Mutating a minibinder against a YCII-related domain

A binder that lies across β-strands has to cover exposed nonpolar side chains while accommodating the polar groups among and around them, which are costly to strip of water. This site, on a YCII-related domain-containing protein from Alphaproteobacteria, posed that problem to a helical binder of 85 residues.

Target sequence: MIQLIYLQPGERMPHLSDDEPWLTVEASADGRFLGSGYGFKPSGEGVLYVSLPESDVSIEAALAAATEWAGEQGVPHIWVRTSPD

Starting binder: SSKYSAKVAMAAVELWRLAPSIRGEELRAWVKGLGLSEEEVEMLIDDVDYLIEVAEDGGKEELVERLEEIREEVEEILEEVKANN

Computed backbone of the complex, before any changes:
Amino acid sequence: MIQLIYLQPGERMPHLSDDEPWLTVEASADGRFLGSGYGFKPSGEGVLYVSLPESDVSIEAALAAATEWAGEQGVPHIWVRTSPD
Amino acid sequence: SSKYSAKVAMAAVELWRLAPSIRGEELRAWVKGLGLSEEEVEMLIDDVDYLIEVAEDGGKEELVERLEEIREEVEEILEEVKANN
Repeated sequence: MIQLIYLQPGERMPHLSDDEPWLTVEASADGRFLGSGYGFKPSGEGVLYVSLPESDVSIEAALAAATEWAGEQGVPHIWVRTSPD
Repeated sequence: SSKYSAKVAMAAVELWRLAPSIRGEELRAWVKGLGLSEEEVEMLIDDVDYLIEVAEDGGKEELVERLEEIREEVEEILEEVKANN
């Protein structure tokens, strides 16, 4: 189960260790929602996630894509910022 | 070996977000301000190459151009780091 953790404006994601996967969805000033993250395949290979154009048009689309990726990489939390800095 | 750096991954994510707007001297200063080692700069170039592939697959032509410019600047910084060793 993937948990969404909503950040207040200006609040930062907690410190994570170098070997800890992470994932965020953040509003940008241009009205899009950018997904980004880093995780590991079962082989140990690092995998970078960034949102594709079709997934950044709404918070719902961005979260759906990020949730799918989180499930694939075993990431338990998505840090969400719904308003731009 | 699979040496991964959260620092480098976060830098790559930030470059993805900044790519539409950051240029020239500001880009260079931002990258140099990260304080990356030679190995970390090499890792960042690999991540930027991945970002270019994602942007190409997404049909984001302008973003591809920006990321290629970013790649060139990071390569120049790598050469500077090597020259200082």

Every gain, loss and unchanged result below, like every structure, was estimated by computation rather than measured. Each mutant was made from the parent, meaning the best design up to that point. Mutated residues belong to the binder, and the residues they touched belong to the target.

Mutant 1. Arginine 17 to isoleucine, in helix 1, was paired with leucine 51 to alanine, in helix 3. Arg17 had formed a salt bridge with Glu26 and touched Leu34, while Leu51 had rested on Leu48 and Val50. The pair was predicted to impair binding and was dropped. No reliable complex emerged; lost nonpolar contact at position 51 was one possible cause.

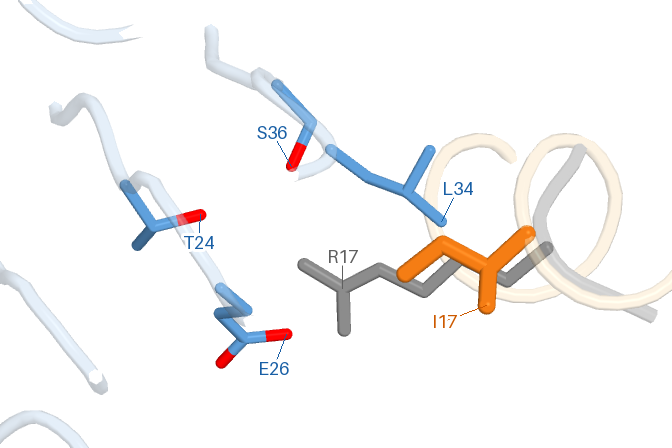
Arginine 17 to isoleucine, with the old side chain gray, the new one orange, and target Thr24, Glu26, Leu34 and Ser36 blue. Each close-up shows one of several predicted models, with close polar atoms joined by dashes; the discussion ignores those that don't recur across predictions.

Mutant 2. Serine 2 to alanine changed a loop residue that grazed Gly44, and tryptophan 16 to leucine changed a helix 1 residue lying against Val50. Predicted binding was impaired, and the binder could not be placed with confidence. Leucine may have been too small to replace the indole ring.

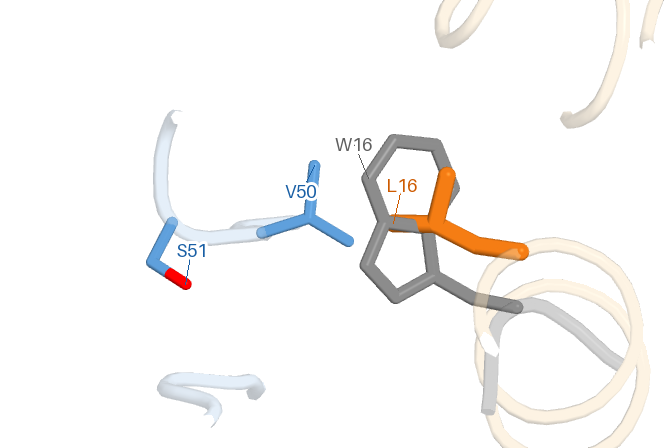
Tryptophan 16 to leucine, beside target Val50 and Ser51.

Mutant 3. Lysine 60 to arginine altered a loop residue that leaned on Pro53. Predicted binding was essentially unchanged, so the parent stayed. Arginine kept both the positive charge and the proline contact, which probably made the two interchangeable here.

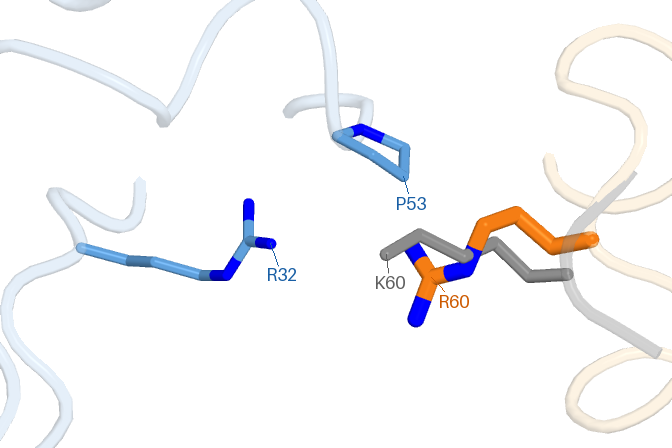
Lysine 60 to arginine, near target Arg32 and Pro53.

Mutant 4. Tyrosine 4 to glycine removed a ring in the N-terminal loop that had touched Tyr38 and Phe40. The mutation was predicted to be neutral and was not kept. Glycine held no steady contact, but the binder shifted, perhaps compensating: its Lys3 reached target Gly44, and its Lys60 paired with target Asp56.

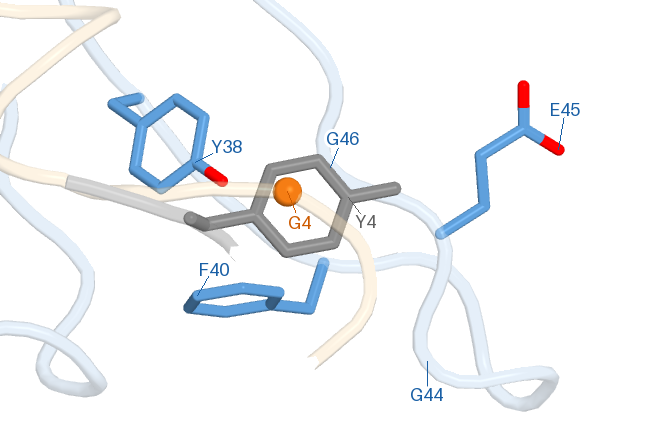
Tyrosine 4 to glycine, with target Tyr38, Phe40 and Gly44.

Mutant 5. Tryptophan 16 to arginine came with tyrosine 50 to glutamate, in helix 3. Trp16 had covered Val50, and Tyr50 had touched Leu48 and hydrogen-bonded to its backbone. These mutations were predicted to impair binding, leaving no dependable pose. Putting charges where aromatic rings had met nonpolar side chains was a likely cause.

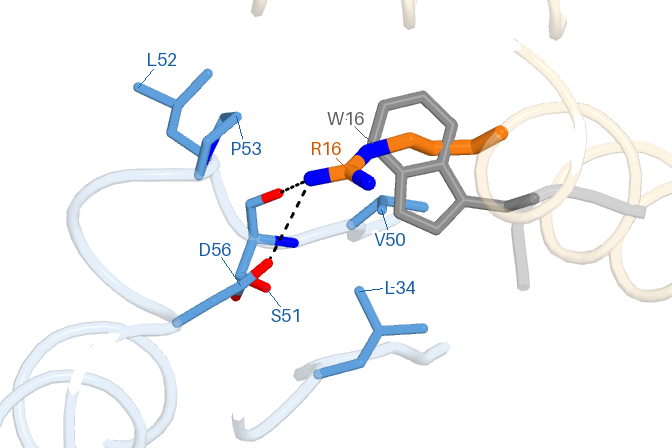
Tryptophan 16 to arginine, near target Leu34, Val50 and Leu52.

Mutant 6. Alanine 9 to valine and tryptophan 16 to leucine changed helix 1 residues that had contacted Tyr38 and Val50, respectively. Modelled binding was impaired, and the binder's position was uncertain. All three mutants lacking Trp16 had now fared poorly, suggesting that the ring mattered, although each carried a second mutation.

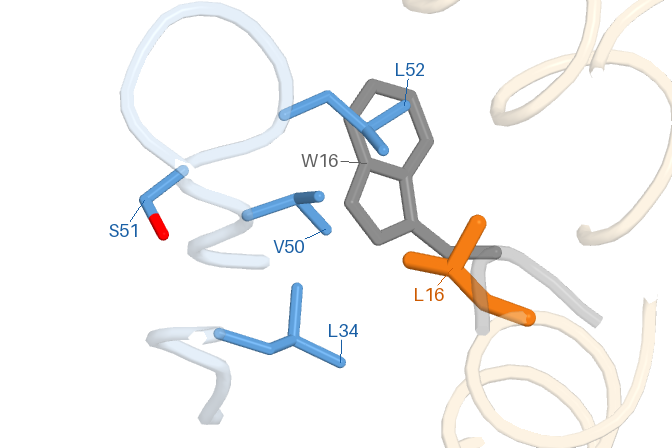
Tryptophan 16 to leucine, with target Leu34, Val50, Ser51 and Leu52.

Mutant 7. Alanine 6 to lysine was combined with valine 13 to threonine, both in helix 1. Ala6 had touched Asp18, and Val13 had touched Trp22 and Ser36. The combination was predicted to improve binding and became the parent. Lys6 kept Asp18 and hydrogen-bonded to the Leu16 backbone, while Thr13 added Val50 to valine's contacts. Either lysine's reach or threonine's fit to a partly polar patch could have helped.

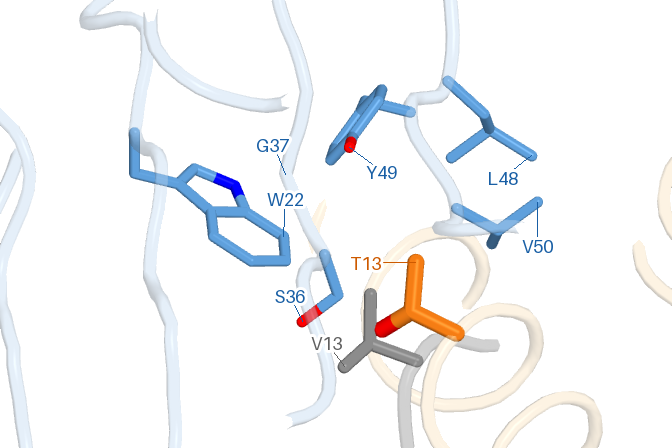
Valine 13 to threonine, among target Trp22, Ser36 and Val50.

Mutant 8. Tyrosine 4 to glutamine replaced a ring that now rested on Tyr38 alone. With little change in predicted binding, the parent was retained. A backbone hydrogen bond between Gln4 and target Tyr38 may have offset the lost packing.

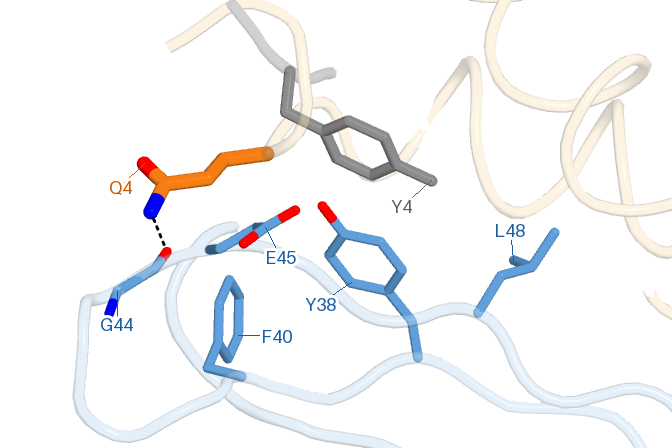
Tyrosine 4 to glutamine, near target Tyr38 and Phe40.

Mutant 9. Alanine 9 to leucine enlarged the side chain facing Tyr38. This was predicted to impair binding. Leucine reached Leu48 as well, and some contacts formed elsewhere, but binder Lys6, Thr13 and Lys60 lost their links to target Leu16, Trp22 and Pro53, respectively. The extra bulk probably disturbed how the helix sat, consistent with mutant 6.

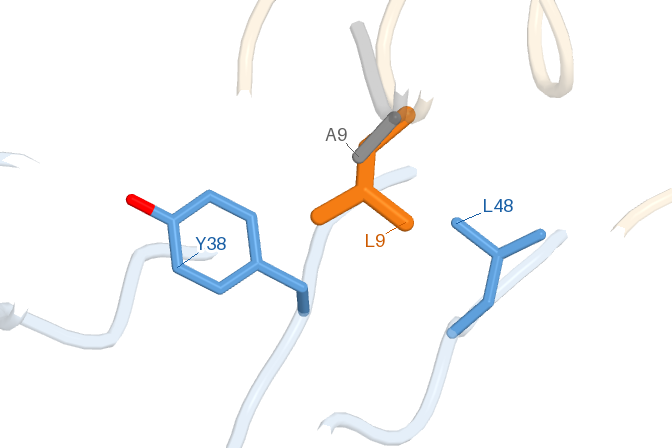
Alanine 9 to leucine, beside target Tyr38 and Leu48.

Mutant 10. Isoleucine 45 to leucine altered a helix 3 residue with no lasting target contact. The computed effect on binding was negligible, and the parent stood. Leucine made no steady contact either, so the interface presumably felt little difference.

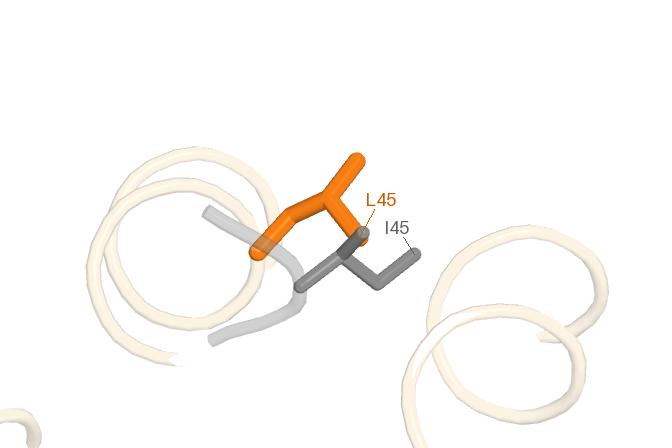
Isoleucine 45 to leucine, with no target residue near enough to draw.

Mutant 11. Arginine 17 to methionine accompanied aspartate 47 to tryptophan, in helix 3. The old residues had touched Leu34 and Leu48, respectively. Together the mutations were predicted to impair binding. Met17 kept Leu34 and Trp47 spread over Tyr38, Val47 and Leu48, while binder Thr13 lost target Trp22. The large ring may have crowded the interface, but its effect was not isolated.

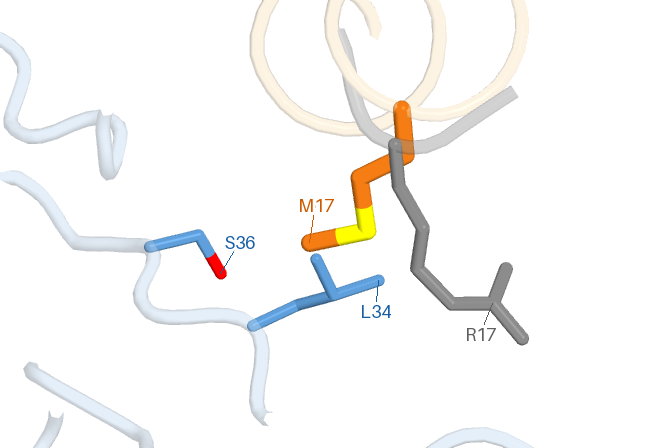
Arginine 17 to methionine, with target Leu34 and Ser36.

Mutant 12. Lysine 6 to methionine was joined by glycine 58 to alanine, in helix 3. Lys6 had contacted Asp18 and the Leu16 backbone, and Gly58 had only brushed Leu52. Predicted binding improved, and both mutations were carried forward. Met6 settled against Leu16 and Ala58 against Leu52; binder Leu51 gained target Leu48, while binder Thr13 lost target Trp22. Added nonpolar contact, or alanine's greater helix propensity, could explain the gain.

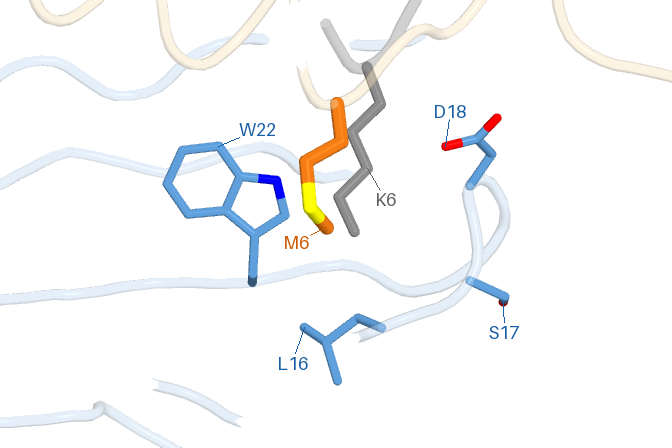
Lysine 6 to methionine, near target Leu16, Asp18 and Trp22.

Mutant 13. Tyrosine 4 to glutamine was repeated in a parent where the tyrosine touched Asp18, Tyr38 and Phe40 and hydrogen-bonded to Trp22. It left predicted binding much the same and was not adopted. Glutamine kept Tyr38 and Phe40 and bonded to the Gly44 backbone, while binder Met6 gained a backbone hydrogen bond with target Asp18, apparently an even trade.

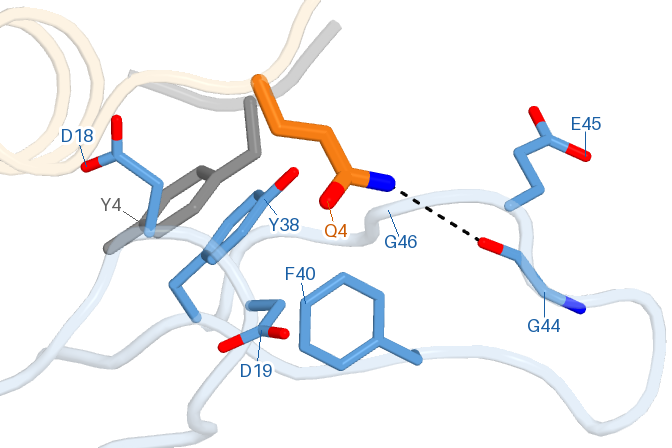
Tyrosine 4 to glutamine, with target Asp18, Tyr38, Phe40 and Gly44.

Mutant 14. Lysine 60 to arginine also returned, with the lysine now in a salt bridge to Glu54. It was predicted to impair binding severely. Arginine lay against Pro53 without the bridge, and binder Asp47 lost target Leu48. In mutant 3 there had been no bridge to lose, which may explain why the same substitution cost so much more here.

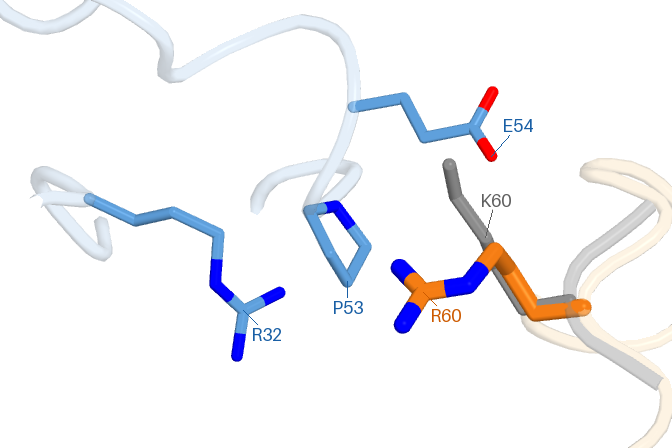
Lysine 60 to arginine, with the old binder laid onto the new pose, near target Arg32, Pro53 and Glu54.

Mutant 15. Arginine 17 to alanine cut back a side chain that had paired with Glu26, touched Leu34 and hydrogen-bonded to Ser36. The mutation was predicted to improve binding and entered the parent. Alanine kept Leu34 and made a backbone hydrogen bond to Arg32. Arginine's polar contacts may not have repaid the cost of desolvating and ordering a long, charged side chain.

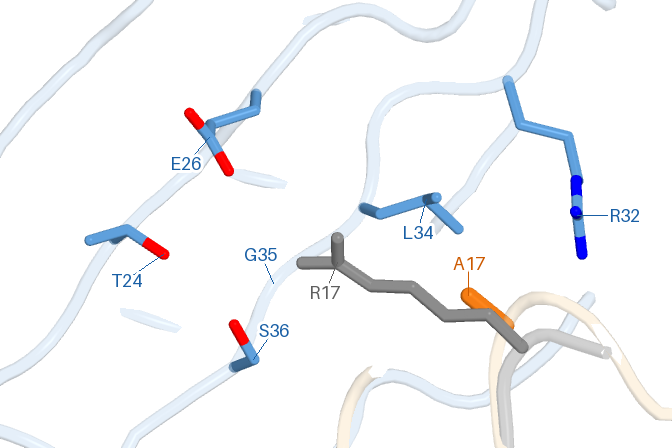
Arginine 17 to alanine, among target Glu26, Arg32, Leu34 and Ser36.

Mutant 16. Methionine 6 to lysine was paired with valine 81 to isoleucine, in helix 4. Met6 had lain against Leu16 and Trp22, while Val81 had no steady partner. Predicted binding held level, and neither mutation was kept. Lys6 only skimmed Leu16, Asp18 and Trp22, and Ile81 stayed out of contact. The contacts did not explain why looser packing was tolerated.

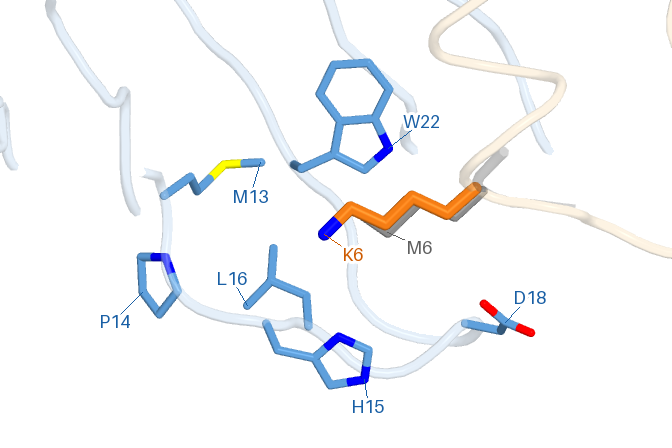
Methionine 6 to lysine, beside target Leu16, Asp18 and Trp22.

Mutant 17. Methionine 6 to lysine was then made alone, again replacing the side chain on Leu16 and Trp22. The prediction was neutral, so methionine remained. Lysine lightly touched those two, along with Met13 and Asp18. This tolerance hinted that Ala58 had contributed more to mutant 12, though the parent had since changed.

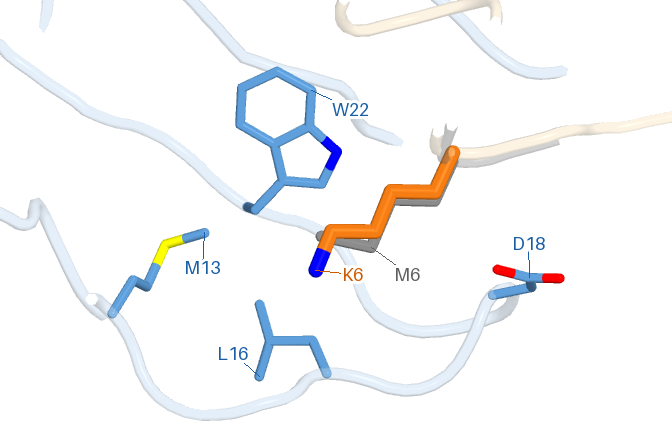
Methionine 6 to lysine, with target Met13, Leu16, Asp18 and Trp22.

Mutant 18. Tyrosine 4 to glutamine was combined with valine 8 to leucine, in helix 1. Tyr4 had contacted Asp18, Trp22, Tyr38 and Phe40, whereas Val8 had no steady contact. The pair was predicted to improve binding and was kept. Gln4 touched only Tyr38, and Leu8 found no partner. Binder Lys3 gained a salt bridge with target Asp19, while binder Leu51 lost target Leu48. Because glutamine alone had been neutral in earlier parents, leucine may have helped by stabilizing the helix, but it was never tested separately.

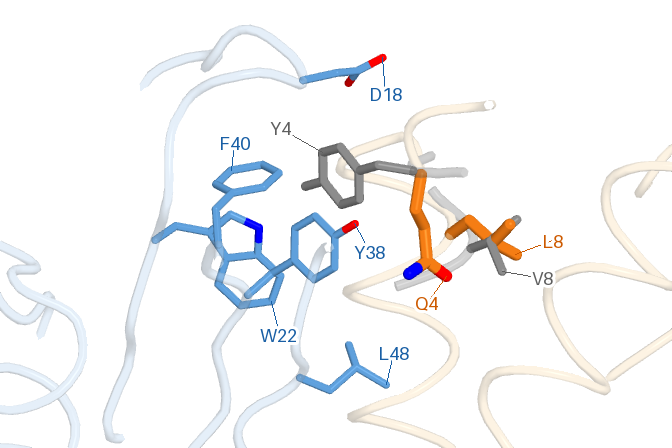
Tyrosine 4 to glutamine and valine 8 to leucine, with target Asp18, Trp22, Tyr38 and Phe40.

Mutant 18 was the best design overall, with a confidently modelled interface and predicted binding far better than at the start. Its mutated residues were Gln4, Met6, Leu8, Thr13, Ala17 and Ala58.

Final binder: SSKQSMKLAMAATELWALAPSIRGEELRAWVKGLGLSEEEVEMLIDDVDYLIEVAEDAGKEELVERLEEIREEVEEILEEVKANN

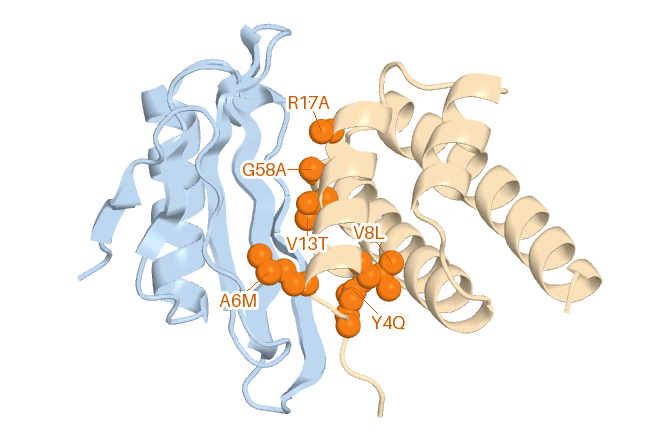
The whole final complex, with the target pale blue, the binder pale orange, and side chains that differ from the start as orange spheres.

The predictions favored a binder that covered the target's nonpolar residues with side chains of matching size. On helix 1, that meant a large aromatic at position 16 over target Val50 and Leu52, and small residues at 9 and 17 against target Tyr38 and Leu34. Binder Met10 covered target Trp22, and binder Thr13 met target Ser36 and Val50. On helix 3, Asp47 and Tyr50 lay against target Leu48, Leu51 against target Val50, and Ala58 against target Leu52. In the binder's loops, Lys3 and Lys60 paired with target Asp19 and Glu54. Position 6 accepted either methionine or lysine, and position 4 tolerated very different residues.

The predictions argued most directly against bulk at position 9 and against arginine at 60 once the lysine had a salt bridge. Less certainly, because the evidence came from paired mutations, they disfavored replacing Trp16, charging position 50, shrinking Leu51 or placing a large ring at 47.